# Mutational analysis of a minibinder against a PaaI family thioesterase

The target is a PaaI family thioesterase from Burkholderiaceae.

Target sequence: MTADTLSILPETDDPTGMAPVPPGYTNLESGGAYFRALGPLYQRRAGDGSIVIAVRVNEDHANVIGVAHGGMLLTFADSAMGLNVHISTSGERMKQSAVTTTLSSEFLSAARMGEWLEAHTRIRRRGKRMMFVDCTLKVGEREVLHASGTFLPI

Starting binder sequence: SGEYLSDADIAWMIRGFIAAGAYILNMYETEGKNPKRRAEIIEIAKDLLDDIEDFIENVEEQL

The two are predicted to dock like this:
Amino acid sequence: MTADTLSILPETDDPTGMAPVPPGYTNLESGGAYFRALGPLYQRRAGDGSIVIAVRVNEDHANVIGVAHGGMLLTFADSAMGLNVHISTSGERMKQSAVTTTLSSEFLSAARMGEWLEAHTRIRRRGKRMMFVDCTLKVGEREVLHASGTFLPI
Amino acid sequence: SGEYLSDADIAWMIRGFIAAGAYILNMYETEGKNPKRRAEIIEIAKDLLDDIEDFIENVEEQL
């Protein structure tokens, strides 16, 4: 057995040079520079019409313990909620951005290097202007973080 | 369902309305000297009042 044979085996033969992107996901290249810096980022449409945002956890996300930094998780959740707010004014592209006016969270478990982290967003209340949104970050069935946010288009 | 609001939901939404009001006030104080922007900020405030009214009606319907 040679080093070349080992390097050809499963995960490193992916065209992206990374572990496989699950079926149904496409690249996400929109959003602010801070959000994009977490990339590569991915998206898919859920059955309820919401957009699921995903990222493969890597060492650039890590805290001193070697798991995804709490601030990274908050950025990821806030951005996933913000994207869903933006699209939910559907049929009409919003020109003005929404600002986050509140954000709260519970950190439930770690997201580890190599794990596929998904952000699942739900609009809890849609007003004429104000949006109330929550988001759950998950790895498979394991909940990593729950966030609640309020958003105000300005 | 988005129809029932728990006590925790109500508290969260009230805090959200308060935060939005504070944000609007800051926009008015910092950007409101521009007449166009002032008119936009007032429109945002009107929309917030409508949202608060709709919220109150929803809560009252649960009682």

All structures and binding effects described here, however plausible, are computed rather than measured.

## 1. I44T/F55L

Both mutations lie in the binder's second helix, where I44 rests against target R129 and I154, and F55 against target R125. I44T/F55L is predicted to yield a looser binder than the reference, meaning the best design so far, here the starting sequence.

L55 still meets R125 and T44 hydrogen-bonds to R129, but I154 loses contact with binder positions 23, 37 and 44. The smaller, polar threonine may support the target's C-terminus less well, although F55L could also contribute.

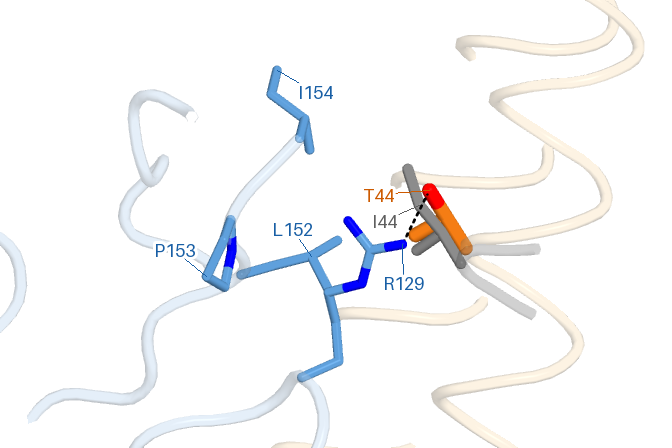
I44T beside target R129 and I154, with the old side chain gray, the new one orange and target residues blue. Only one of the repeated predictions is pictured each time, with dashes for its possible hydrogen bonds; only those that persist from model to model count as bonds in the text.

## 2. A19V/D51K

Binder A19, in the first helix, touches target T101. D51, in the second, lies against target G127 and K128 and hydrogen-bonds to the backbone of K128, R129 and M130. The variant should bind much less tightly than the reference.

No reliable complex emerges. Lysine cannot accept hydrogen bonds from backbone amides and brings positive charge to a basic loop, a likely cause, though valine might also crowd T101.

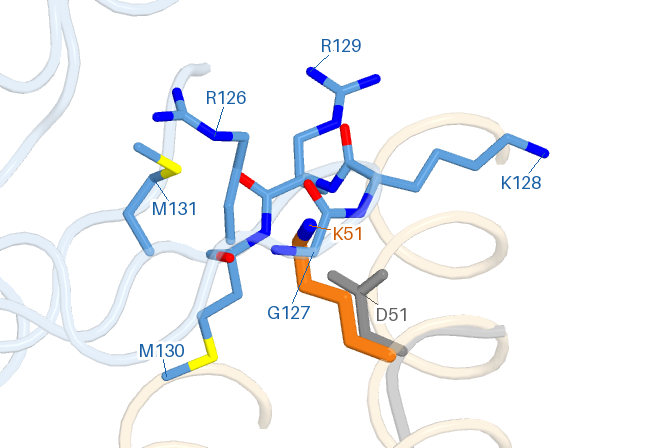
D51K overlaid on the reference pose, beside target R126 to M131.

## 3. M13W/N58Y

Binder M13, in the first helix, contacts target R125 and F132, while N58, late in the second, hydrogen-bonds to R125. Predicted affinity after M13W/N58Y is reduced.

W13 keeps the methionine's partners, but Y58 only grazes R125. Binder F55 also loses R125, and Y23 loses target I154. Two bulkier rings may fit poorly around the arginine.

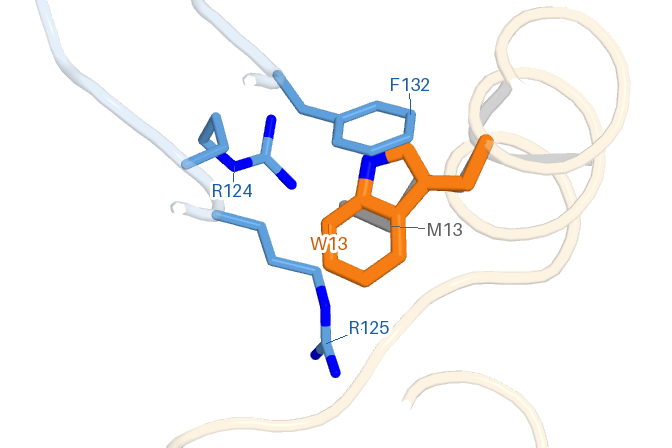
M13W with target R124, R125 and F132.

## 4. W12Q/Y23H

These first-helix aromatics cover the target's strands: W12 lies on R124, F132, V133 and S148, and Y23 reaches V99, T101, L152 and I154. Together, the mutations yield a looser binder in the prediction.

Q12 trades the tryptophan's packing for a hydrogen bond to target T102, and H23 retains only V99 and L152. The new polar bond probably cannot repay the lost burial.

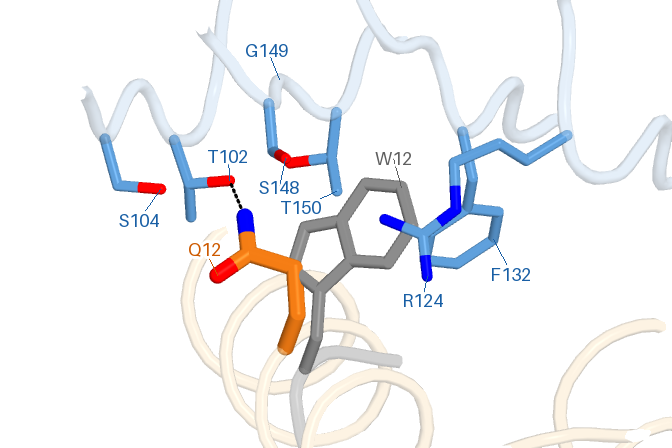
W12Q among target T102, R124, F132 and S148.

## 5. D47Y/L48E

In the binder's second helix, D47 forms salt bridges with target K128 and R129, and L48 sits against target M130. This variant is expected to bind far less tightly than the reference.

Its placement on the target is uncertain. Removing the salt bridges and setting a carboxylate against methionine are both plausible penalties, and the pair cannot distinguish them.

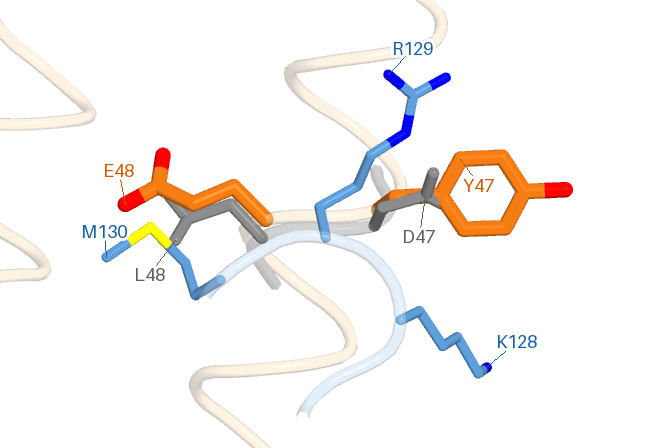
D47Y/L48E beside target K128, R129 and M130.

## 6. D51Y/N58Q

Binder D51 holds the backbone of the target's K128–M130 loop, and N58 hydrogen-bonds to target R125. Computed affinity after D51Y/N58Q falls sharply.

The variant has no dependable binding mode. N58Q conserves an amide, so suspicion falls mainly on tyrosine, which is bulky and lacks the carboxylate that fits this loop.

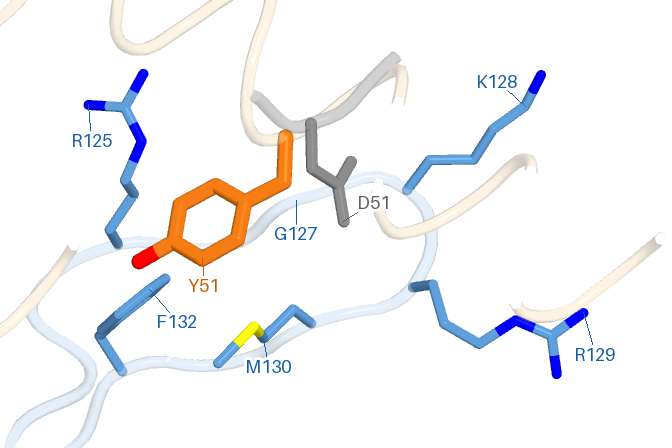
D51Y superposed on the reference pose, near target R125 and G127 to M130.

## 7. I18A/I44L

Binder I18, in the first helix, makes no lasting target contact, whereas I44 touches target R129 and I154. I18A/I44L yields a binder modelled as looser than the reference.

A18 stays out of the interface. L44 keeps R129 but loses I154, and binder R37 no longer bonds to the I154 backbone. Threonine at 44 accompanied the same losses, suggesting that isoleucine's shape matters beyond its hydrophobicity.

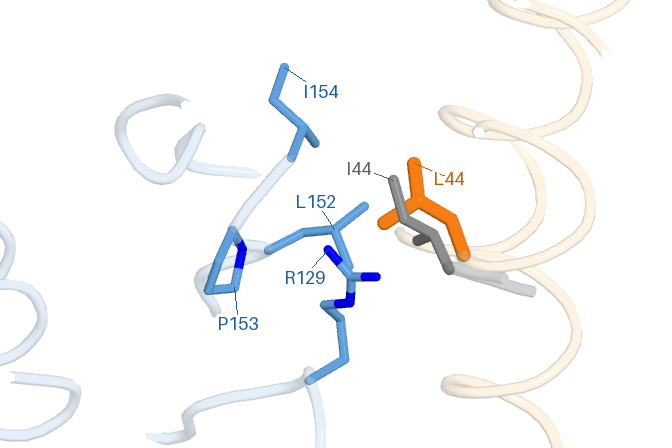
I44L with target R129 and I154.

## 8. L5A/N58D

Binder L5, in the N-terminal loop, brushes target R125, the hydrogen-bond partner of N58. The L5A/N58D variant should bind about as well as the reference.

D58 forms a salt bridge with R125, while A5 falls out of reach and binder Y23 loses target I154. Gains and losses may cancel, or an exposed salt bridge may simply add little.

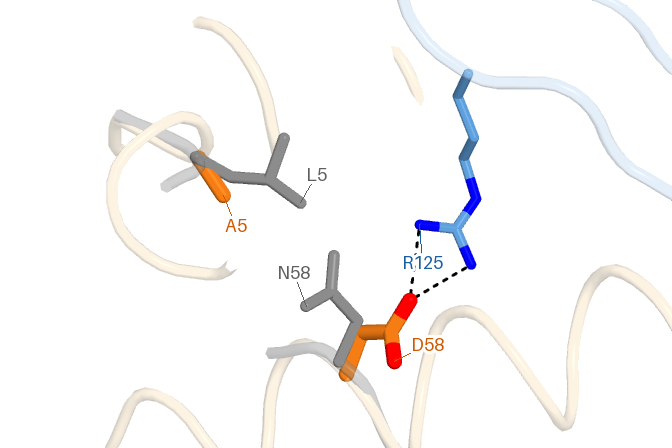
N58D and L5A with target R125.

## 9. D51N/F55E

These mutations replace binder D51, at the backbone of the target's K128–M130 loop, and F55, which leans on target R125. Affinity is predicted to be greatly reduced.

The complex cannot be modelled with confidence. Asparagine preserves aspartate's size but gives up its charge and an acceptor oxygen, so shape alone may be insufficient here. Losing the F55 ring could also be responsible.

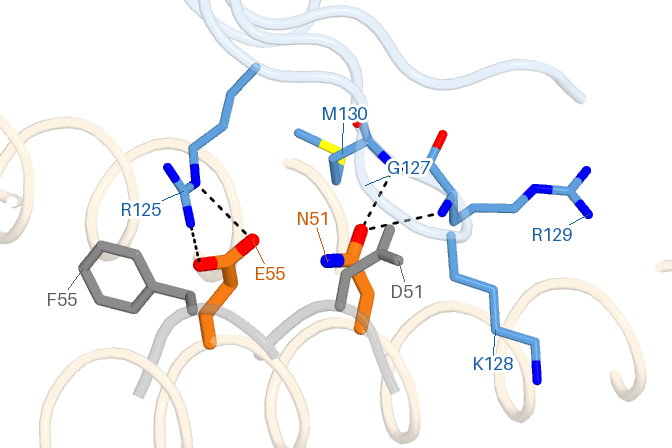
D51N/F55E with target R125 and G127 to M130.

## 10. N26S/K46R

Neither binder N26, in the first helix, nor K46, in the second, consistently touches the target. The pair yields a binder predicted to be roughly equivalent to the reference.

S26 and R46 also remain clear of the target. Tolerance is unsurprising for mutations outside the interface that preserve polarity and charge.

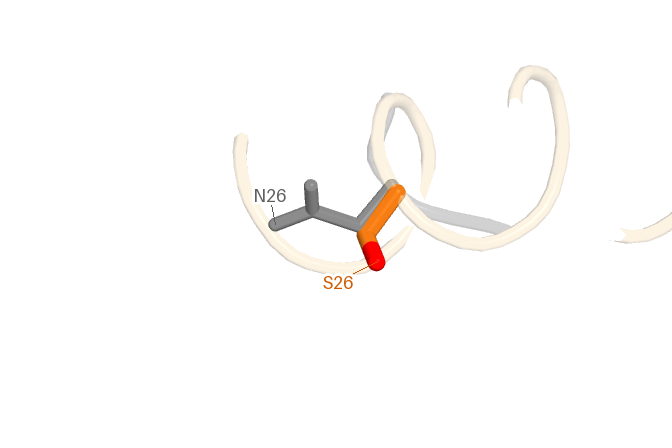
N26S, with no target residue near enough to draw.

## 11. R37F/D51K

Binder R37, early in the second helix, hydrogen-bonds to the backbone of target I154, while D51 bonds to that of K128–M130. The variant should bind far more weakly than the reference.

No convincing pose is found. Phenylalanine cannot replace the arginine's hydrogen bond, but D51K met the same fate with another partner and may suffice to explain the loss.

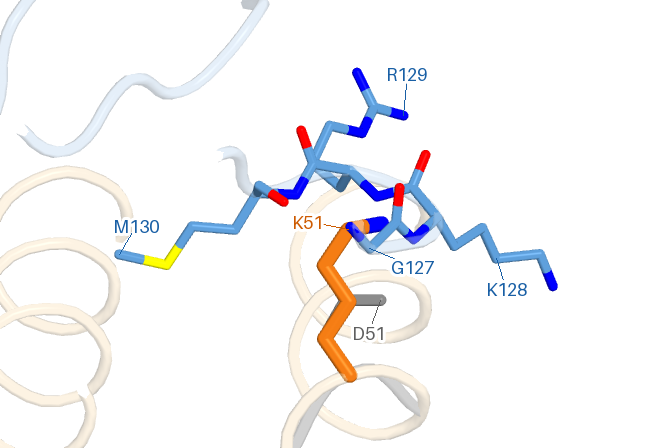
D51K placed on the reference pose, beside target G127 to M130.

## 12. D9W/M27Y

Toward opposite ends of the binder's first helix, D9 forms a salt bridge with target R124 and M27 contacts target I154. Modelled affinity after D9W/M27Y drops steeply.

The binder's position becomes uncertain. Loss of the charge pair or crowding by either ring could be the cause.

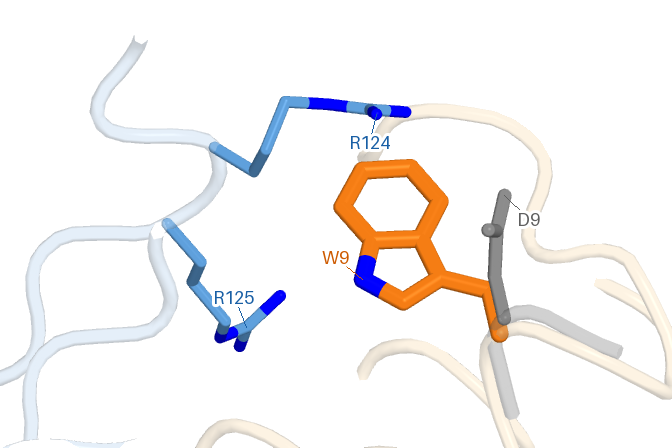
D9W near target R124 and R125.

## 13. K33E/N58H

Binder K33 lies in the loop between the helices, without stable target contact, and N58 hydrogen-bonds to target R125. K33E/N58H is predicted to yield a tighter binder and becomes the reference.

H58 keeps the hydrogen bond and also lies against R125, a combination that tyrosine did not achieve. E33 makes no steady contact, but its negative charge may suit this basic site from a distance. Neither mutation can be credited alone.

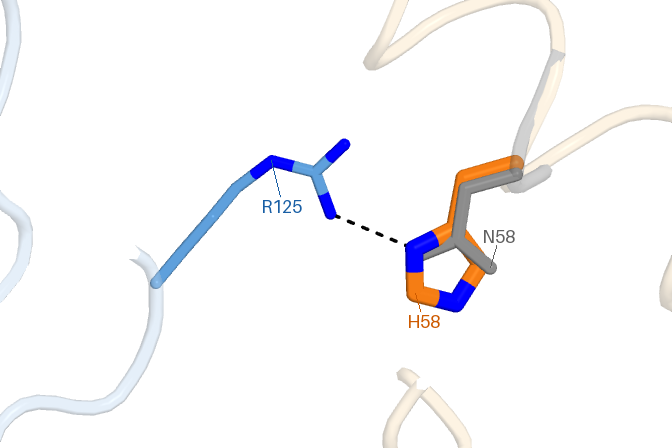
N58H with target R125.

## 14. E43A/D51K

Binder E43, in the second helix, skims target R129, and D51 grips the backbone of the same loop. This variant is expected to bind much less tightly than the new reference.

Again, no trustworthy complex forms. Because E43 makes so marginal a contact, this pairing strengthens the case against lysine at 51.

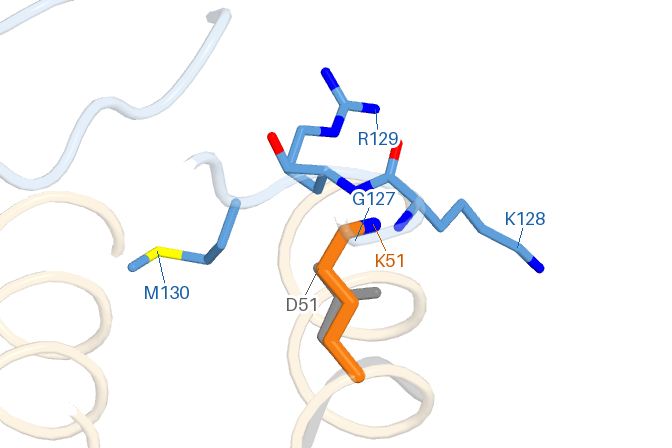
D51K overlaid on the reference pose, with target G127 to M130.

## 15. R15E/K46E

Binder R15, in the first helix, lightly touches target T102, while K46 has no persistent partner on the target. Predicted affinity after R15E/K46E is improved, and both mutations join K33E/N58H in the reference.

The contacts do not explain the gain, since E15 still only brushes T102 and E46 remains free. The charge reversals may favor long-range attraction to target R124, R125, K128 and R129, or alter the stability of the binder's helices.

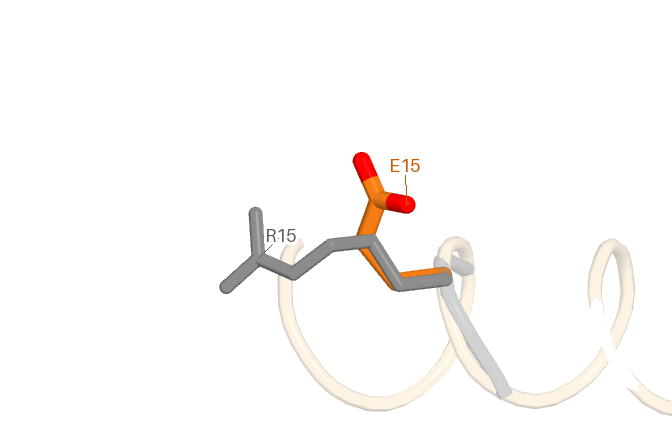
R15E, with no target residue within drawing range.

## 16. W12L/D50Y

Binder W12 covers target R124, F132, V133 and S148, and D50, in the second helix, forms a salt bridge with target K128. W12L/D50Y yields a looser binder in the model.

L12 makes only glancing contact with target S104, F132, S148 and T150. Y50 rests on K128 without the charge pair, and binder D54 gains a salt bridge to target R125. Like glutamine, leucine appears too small to replace tryptophan, though D50Y may share the cost.

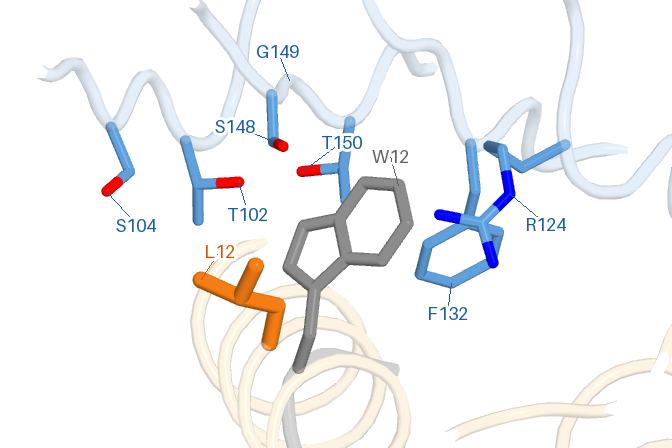
W12L among target S104, F132, S148 and T150.

## 17. Y23G/D47E

In the current reference, binder Y23 contacts target V99, T101 and L152, and D47 pairs with target K128 and R129. The variant should bind far less tightly.

G23 loses the tyrosine's contacts, and binder I24 slips off L152. E47 touches both basic residues but keeps a salt bridge only to R129, while binder D50 gains packing against K128. Glycine is the likelier cause, as it both uncovers a hydrophobic patch and tends to destabilize helices.

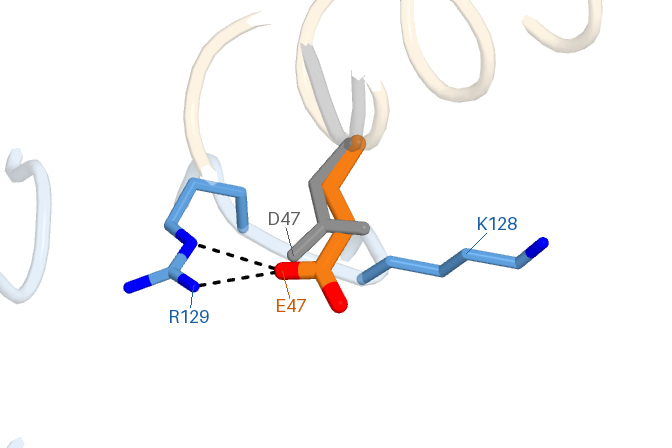
D47E with target K128 and R129.

## 18. D9A/D51I

Binder D9 pairs with target R124, and D51 bonds to the target's K128–M130 backbone. Expected affinity after D9A/D51I is much reduced.

No well-defined pose remains. Isoleucine would leave the loop's amides without a partner, consistent with the other replacements of D51, although the lost R124 salt bridge may also matter.

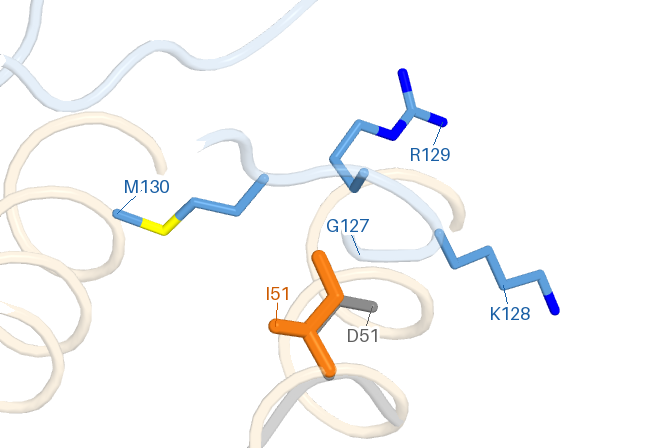
D51I superposed on the reference pose, beside target G127 to M130.

## 19. E15L/R37D

Binder E15 grazes target T102, and R37 hydrogen-bonds to the backbone of target I154. E15L/R37D is predicted to yield a much looser binder, leaving the reference unchanged.

Neither new residue holds a target contact, though binder K36 now touches I154. Aspartate cannot donate the arginine's hydrogen bond and may repel the terminal carboxylate of I154. E15L also removes an acid introduced with the earlier gain.

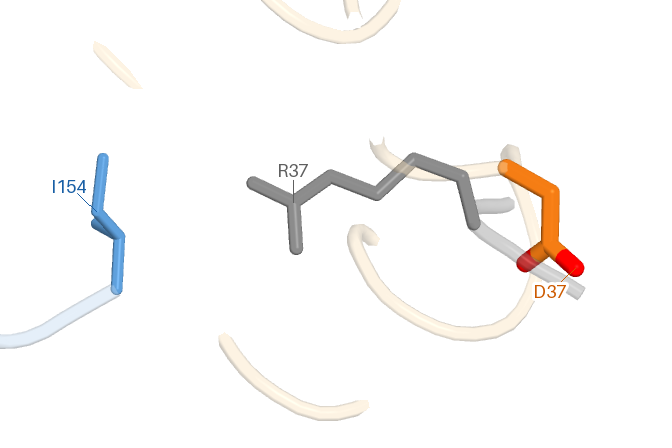
R37D near target I154.

## What the target favors

The best design carries R15E/K33E/K46E/N58H and is predicted to bind far better than the starting sequence, in a confidently modelled complex.

Final binder sequence: SGEYLSDADIAWMIEGFIAAGAYILNMYETEGENPKRRAEIIEIAEDLLDDIEDFIEHVEEQL

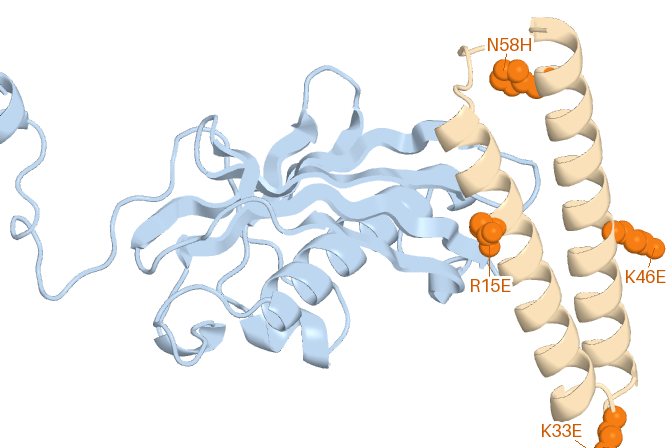
The final complex, with the target pale blue, the binder pale orange and the mutated side chains as orange spheres.

The predictions favor a binder that combines hydrophobic cover for the target's strands with acids for its basic loop. On the binder's first helix, this means large aromatics: W12 over target F132 and V133, and Y23 over V99, T101 and L152. Binder M13, F17, A19, A20, I24 and M27 complete this face, and D9 pairs with target R124.

On the second helix, aspartate at 51 has the strongest support. Every variant replacing it loses a reliable pose, although each carries another mutation. Binder D47 and D50 complement target K128 and R129, and L48 covers M130. I44 and the hydrogen-bond donor R37 hold target I154, while F55, H58 and the backbone of D54 engage target R125.

Outside this core, the predictions favor glutamate over basic residues at binder positions 15, 33 and 46, with the caveat that these mutations were assessed in pairs. They argue against replacing D51, shrinking W12 or Y23, reshaping I44, placing acids at 37, 48 or 55, and introducing bulky aromatics in place of the salt-bridging aspartates.